# Designing a minibinder against protein-glutamate methylesterase/protein-glutamine glutaminase

The target is protein-glutamate methylesterase/protein-glutamine glutaminase from Methanomicrobia.

Target sequence: MTKVETKTVMIVDDEPDVLDTVAQILVTNGYKTIEAKDGQECLDRLREEIPDIILLDIMMPGLTTEEILRAIEKDNRLSGVKIIFLTAIHMPEAEEGGLLASKQVVDFIEKPFTIRRMINAIEKAICCFQILNVSRI

Starting binder sequence: PESFYEFYRRYYREFQLYILENMSTEEDDERAERAIAEFRSIITRVRNGEMSEEDAEEALDELLRELKQ

Predicted starting complex, target first:
């Protein structure tokens, strides 16, 4: 059987039951998953394995979202990684350009979210190579 | 009194888990989206100081009960 390229989704969320449930749904939908409970574990795991997509919760204790993004942007191995934020509230900092200035941030999903909303965002991120990269000509 | 994030996280977890575990059909999507919109409205009013956490707890508890029906 020809091996189909399986996409890997990292989920970063500090709520353990949500993290586990999201990971199970993604596996059921044909994705490989990497779980991280906070920003430091996210960065530690990124040293070991490179996902295609990171679902990144922006309201976690510990490393700030900006610190995580800067670490990812500075690592050339991660240049192809796409980031979807999971946000509780429309954040003014995100709109003011810090988070939105990163070309690797391709979507925002407001929490709580449905399974359909999550899967559609992931599929769009996979399908839509370099939509945000058009500005890099 | 809890910080706003602790208040939010307590209710977010229960809503999110119920939706992920129980609401996978297209028919469920409409119910889920209505509940999500109301959840966000209540949380936003608490954040903005327009609703007390006590009043919000009552509203969120009722919303969760309605969702689980």
């Amino acid at each position: 059987m020809t091996k189909v390229e399986t996409k890997t989704v990292m989920i970063v969320d500090d709520e353990p039951d949500v993290l586990d449930t999201v990971a199970q749904i993604l596996v059921t939908n044909g994705y490989k998953t990497i779980e991280a409970k906070d920003g430091q574990e996210c960065l530690d795991r990124l040293r070991e394995e490179i996902p295609d997509i990171i679902l990144l919760d922006i309201m976690m204790p510990g490393l700030t979202t900006e610190e995580i993004l800067r670490a990812i942007e500075k690592d050339n191995r991660l240049s192809g990684v796409k980031i979807i934020f999971l946000t509780a509230i429309h954040m003014p900092e995100a709109e003011e350009g810090g988070l939105l200035a990163s070309k690797q941030v391709v979507d925002f999903i407001e929490k709580p979210f449905t399974i359909r909303r999550m899967i559609n965002a992931i599929e769009k991120a996979i399908c839509c190579f370099q939509i945000l990269n058009v500005s890099r000509i | 009194p809890e910080s706003f994030y602790e208040f939010y996280r307590r209710y977010y977890r229960e809503f999110q888990l119920y939706i992920l575990e129980n609401m996978s059909t297209e028919e469920d999507d409409e119910r889920a989206e209505r509940a999500i919109a109301e959840f966000r409205s209540i949380i936003t009013r608490v954040r903005n100081g327009e609703m007390s956490e006590e009043d919000a707890e009552e509203a969120l508890d009722e919303l969760l009960r309605e969702l689980k029906q």

All structures and binding outcomes here are computed predictions, and none has been measured.

## Y5M, R9M, E14R and I19L

What happens when the binder's first helix takes Y5M, R9M, E14R and I19L? Predicted affinity hardly moves, so the starting design stays. Binder R9 gives up its salt bridges to target D14 and E15, while M5 and L19 only graze the target where Y5 and I19 rested against its M59 and T114. Binder position 14 has no lasting contact either way. The contacts do not explain why these losses cost so little.

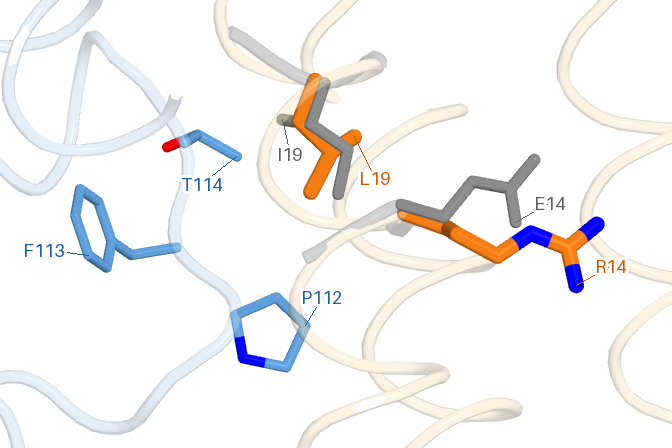
I19L and E14R, with old side chains in gray, new ones in orange, and target P112, F113 and T114 in blue. Only one of the repeated predictions is pictured each time, with dashes for its possible hydrogen bonds; the text follows the consensus of the predictions, so the two can differ.

## S24K

Does S24K, in a binder loop, make a difference? The candidate comes out about level in the prediction and is not kept. Serine and lysine both just brush target I115, whose hydrocarbon side chain offers a positive charge no partner.

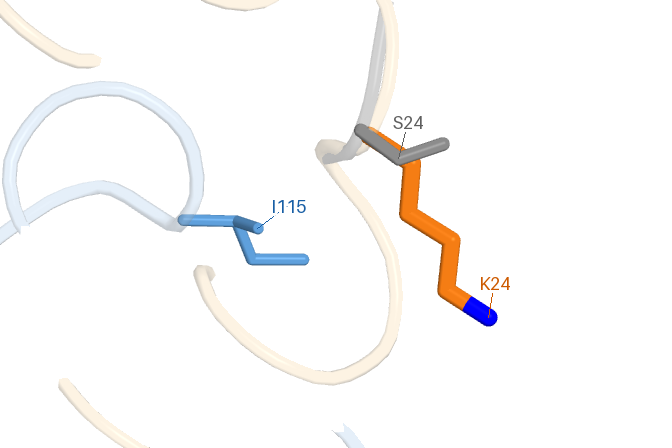
S24K beside target I115.

## Y8W, R9N, D29N and I36W

How do Y8W, R9N, D29N and I36W fare together? They fall far behind in the prediction and are dropped. The asparagines remove charges that paired with target D14, E15 and R116, and the tryptophans add bulk where the binder met target A88, P112 and F113. Crowding is plausible, but the modelled complex is too uncertain to reveal a cause.

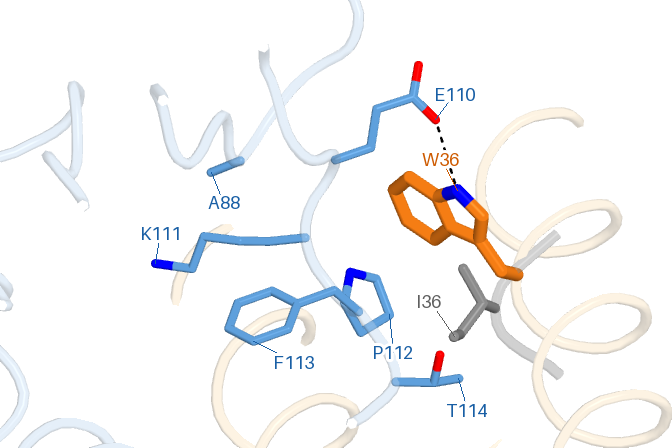
I36W with target residues including P112, F113 and T114.

## Y8E, Q16F, L17N and F39T

What about Y8E, Q16F, L17N and F39T? This set is expected to reduce affinity greatly and is discarded. Binder F16 still lies against target V18, P112 and F113, but cannot make glutamine's hydrogen bond to the F113 backbone. Binder positions 8 and 39 let go of target A88 and P112, and N17 loosens from target D17 and V18. Lost packing and lost hydrogen bonding may both contribute.

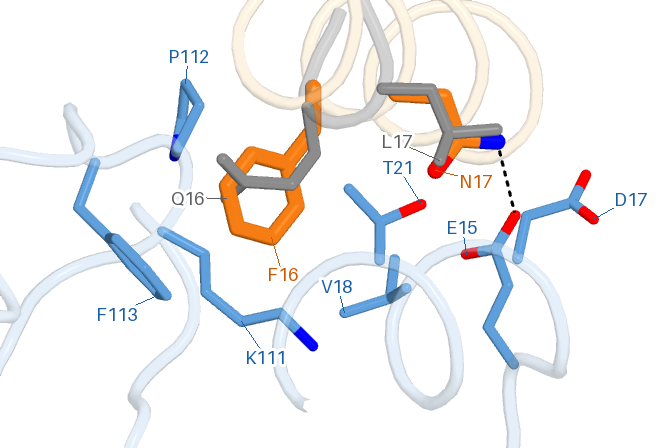
Q16F and L17N near target D17, V18, P112 and F113.

## R9P, L17N, I19V and L20K

Where do R9P, L17N, I19V and L20K leave the binder? Far behind in the prediction, so the starting design remains. No reliable docked arrangement emerges. Proline may disturb the first helix, and polar replacements probably suit target V18 and I25 less well than the leucines that covered them.

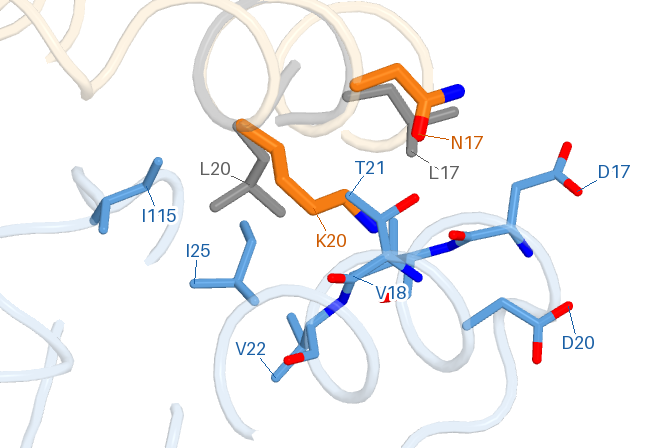
L20K and L17N laid onto the earlier design's pose, near target D17, V18, T21 and I25.

## Y12M

What does Y12M do alone? It is expected to enhance affinity, and this candidate becomes the best design so far. The tyrosine lay against target K111 and P112, whereas methionine keeps only K111.

The gains appear nearby. Binder Y8 now rests on target I89 and hydrogen bonds to its backbone, and binder F15 reaches target P112. Some contacts go, including binder Q16 with target V18 and binder I19 with target T114. A slimmer, more flexible side chain may let its neighbors settle more favorably against the target's loops.

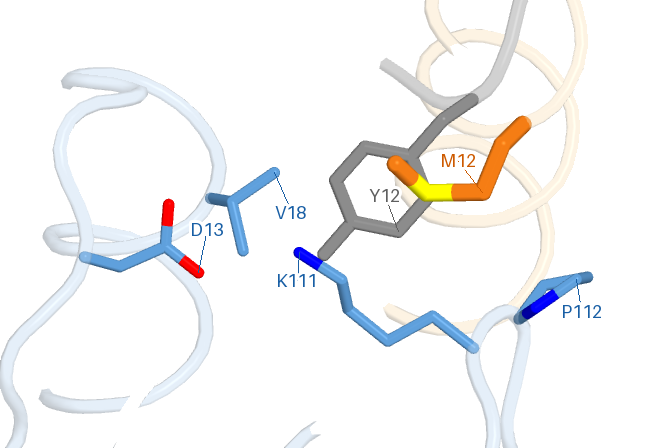
Y12M with target D13, V18, K111 and P112.

## R9K, M12Y, Q16N and D29N

Suppose M12Y restores the tyrosine, alongside R9K, Q16N and D29N: what follows? The candidate comes out behind in the prediction, and M12 stays. Binder K9 lacks arginine's salt bridge to target D14. Yet N16 keeps the bond to the target F113 backbone, and Y12 and N29 add hydrogen bonds to target K111 and T114. New hydrogen bonds do not guarantee a gain, and no single substitution can be blamed here.

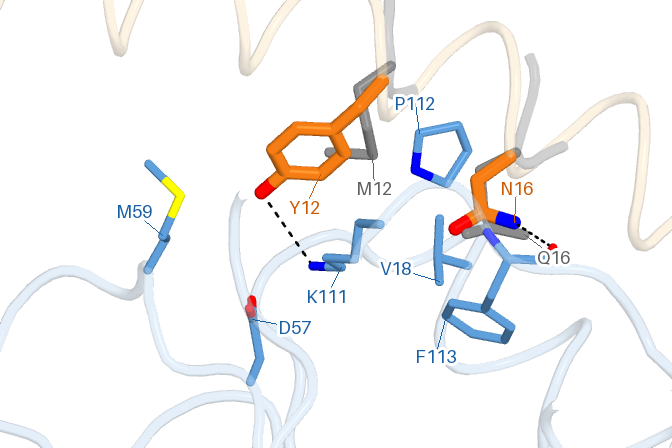
Q16N and M12Y near target K111, P112 and F113.

## M23L, D29N, E33D and F39M

Which way do M23L, D29N, E33D and F39M move the prediction? Expected affinity drops sharply, and none is kept. The shorter binder D33 trades packing and a hydrogen bond with target T114 for a salt bridge to target R117. Binder M39 holds target P112 but loses I89, N29 slips from target R116, and position 23 stays marginal. The second helix may be less well seated.

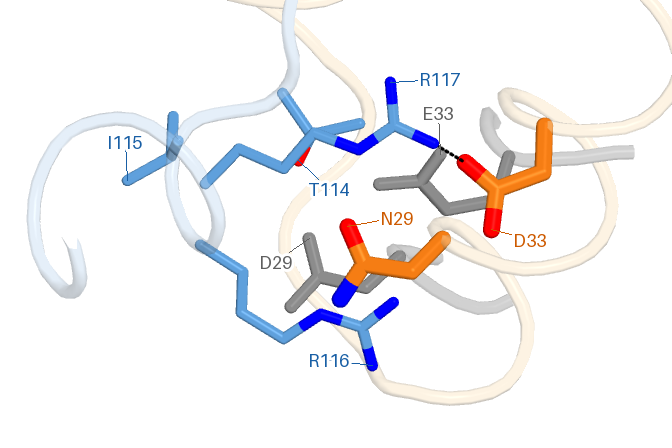
D29N and E33D beside target T114, I115, R116 and R117.

## D29E, A32Y, E33V and R47K

And if the second helix takes D29E, A32Y, E33V and R47K? The candidate trails in the prediction and is set aside. Binder V33 cannot hydrogen bond to target T114, although E29 now does, and Y32 gains little from its size. Binder K47 loses arginine's packing and backbone hydrogen bond at target H90, which may account for part of the decline.

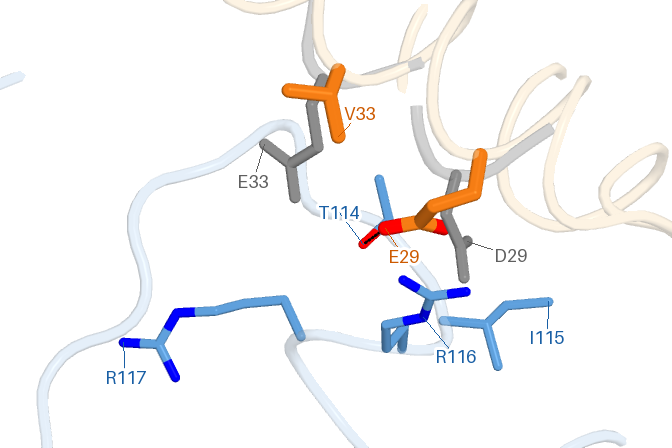
D29E and E33V beside target T114, I115, R116 and R117.

## Q16Y, D29I, E33D and F39S

What should we expect from Q16Y, D29I, E33D and F39S? A large loss of predicted affinity, so the Y12M design stands. The binder cannot be placed with confidence, leaving only the old contacts as clues. It gives up the amide that bonded to the target F113 backbone and the ring that covered target I89 and P112, and either could matter.

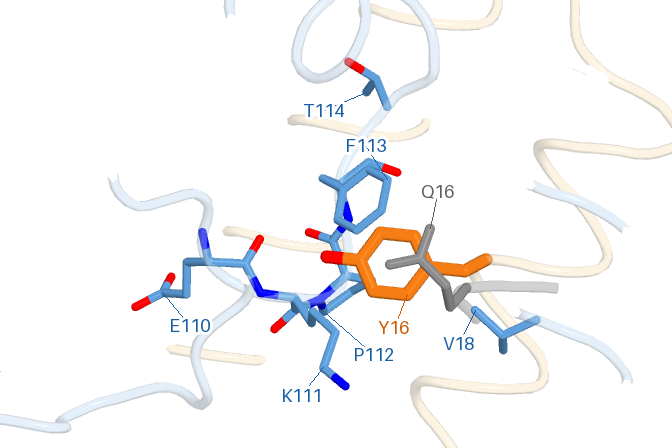
Q16Y laid onto the earlier design's pose, near target V18, P112 and F113.

## S24H, D29N, E30D and D61R

How does the binder respond to S24H, D29N, E30D and D61R? It comes out ahead in the prediction, and all four join Y12M in the best design so far.

Binder H24 rests against target I115, which serine only skimmed. N29 keeps its contact with target R116 and adds hydrogen bonds to the backbone of I115 and R116. Binder D30, at a previously unengaged position, forms a salt bridge with R116, as does the unchanged E33. Binder R61, on the third helix, makes no stable contact.

A neutral amide for the backbone and acids for the arginine plausibly suit this patch. Still, no substitution is isolated, and D29N also appears in candidates that fall behind.

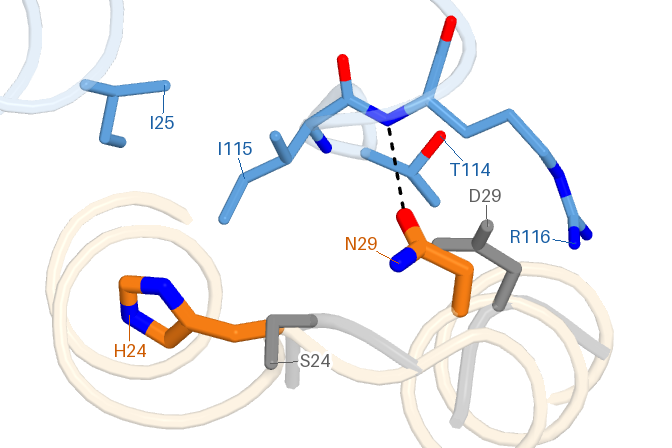
D29N and S24H with target I25, T114, I115 and R116.

## Q16E, L20R, I36Y and R47Q

What comes of Q16E, L20R, I36Y and R47Q? The candidate lands far behind in the prediction and is dropped. With no trustworthy arrangement of the complex, the reasons are guesses. Glutamate cannot donate glutamine's hydrogen bond, and arginine brings charge to where leucine met target T21, V22 and I25. The other substitutions may disturb packing at target P112, F113 and H90.

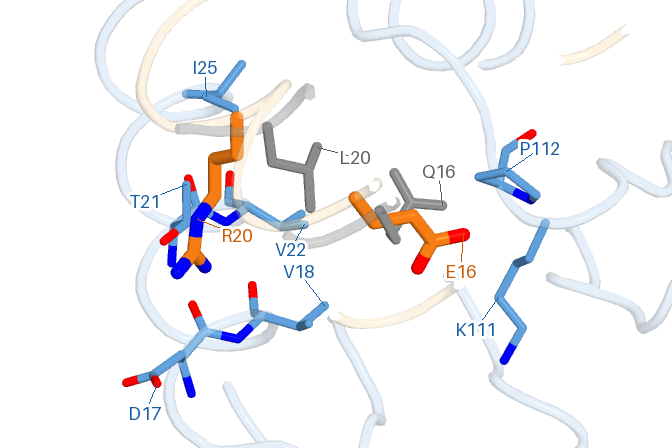
L20R and Q16E laid onto the earlier design's pose, near target T21, V22, I25 and P112.

## Y8F

Does removing a hydroxyl with Y8F change anything? Yes, it is expected to reduce affinity, so tyrosine stays. Binder Y8 nestles against target M59, A88 and I89 and hydrogen bonds to the backbone of I89 and K111. Phenylalanine holds none of these steadily, and binder T44 also loses its hydrogen bond to target H90. The hydroxyl appears to anchor the ring.

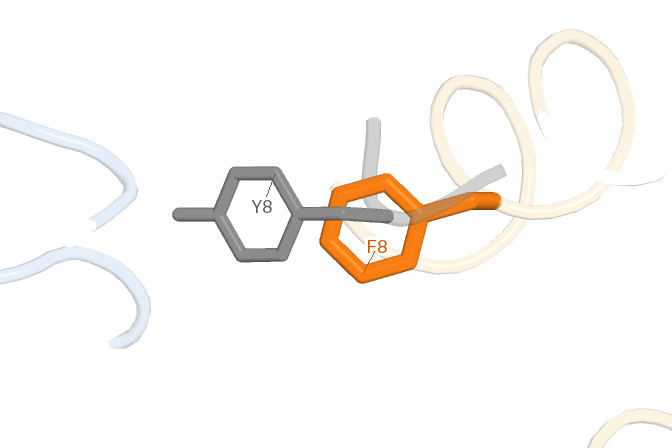
Y8F with the old binder laid onto the new pose and no target residue close enough to be drawn.

## I19L

What does I19L do by itself? It comes out behind in the prediction, and isoleucine stays. Both side chains touch the target only lightly, while binder E33 switches from its salt bridge with target R116 to a hydrogen bond with T114. The contacts give no clear cause. Since I19L is also part of an earlier candidate that comes out level, its cost may depend on context.

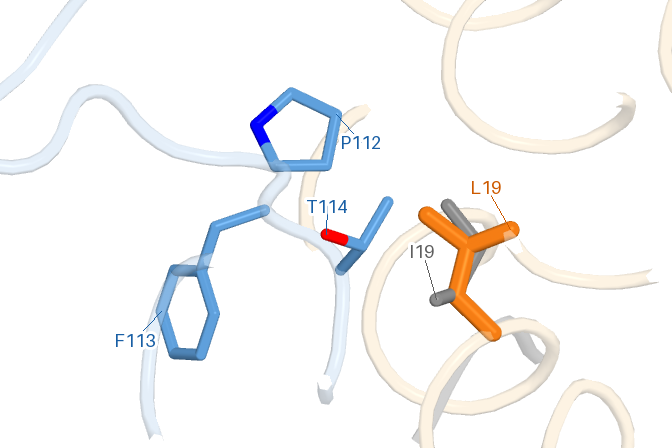
I19L beside target P112, F113 and T114.

## E21V

Does trading an acid for a hydrophobic group through E21V matter? Expected affinity is essentially unchanged, and the substitution is not adopted. Either side chain merely grazes target T21, which suggests a peripheral position.

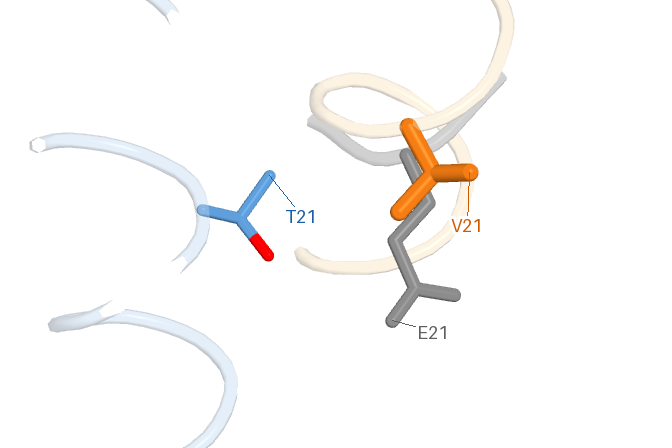
E21V beside target T21.

## E26A

What is the effect of E26A? The prediction is roughly a tie, and glutamate stays. Alanine gives up a salt bridge to target R116, perhaps cheaply because binder D30 and E33 already pair with that arginine.

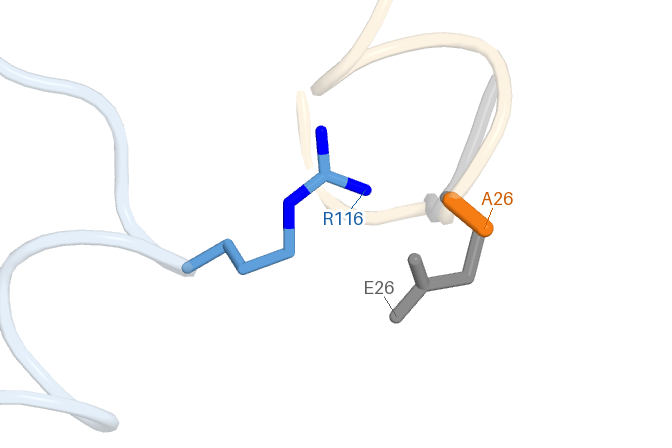
E26A beside target R116.

## Y12M, S24H, D29N, E30D and D61R together

The best design overall carries these five substitutions. It comes out far ahead of the start in the prediction, with a confidently modelled interface.

Final sequence: PESFYEFYRRYMREFQLYILENMHTEEDNDRAERAIAEFRSIITRVRNGEMSEEDAEEALRELLRELKQ

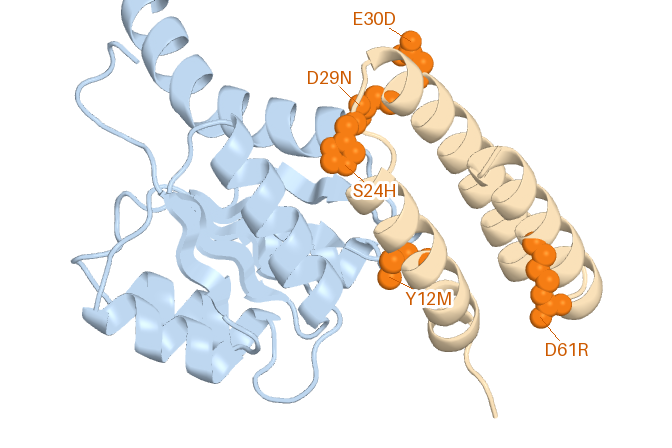
The whole final complex, with the target pale blue, the binder pale orange and side chains that differ from the start as orange spheres.

## What does this target want from a binder?

The predictions favor close packing joined to hydrogen bonds with the target's backbone. Single substitutions give the clearest evidence: tyrosine over phenylalanine at binder position 8, reaching the backbone of target I89 and K111; methionine over tyrosine at 12, against target K111 and P112; and isoleucine over leucine at 19 in the final setting.

Grouped substitutions more tentatively favor an amide at binder position 16 for the target F113 backbone, and leucines at 17 and 20 for the target helix bearing V18, V22 and I25. They also favor keeping binder I36 and F39 as hydrophobic cover for target P112, and binder R47 against target H90. Around target I115 and R116, the favored binder combination is H24, N29 and the acids D30 and E33, while the acid at 26 looks dispensable.

The predictions disfavor combinations that put proline in the first helix, aromatic or acidic groups at 16, polar groups at 17 or 20, large rings at 36, or small polar side chains at 39.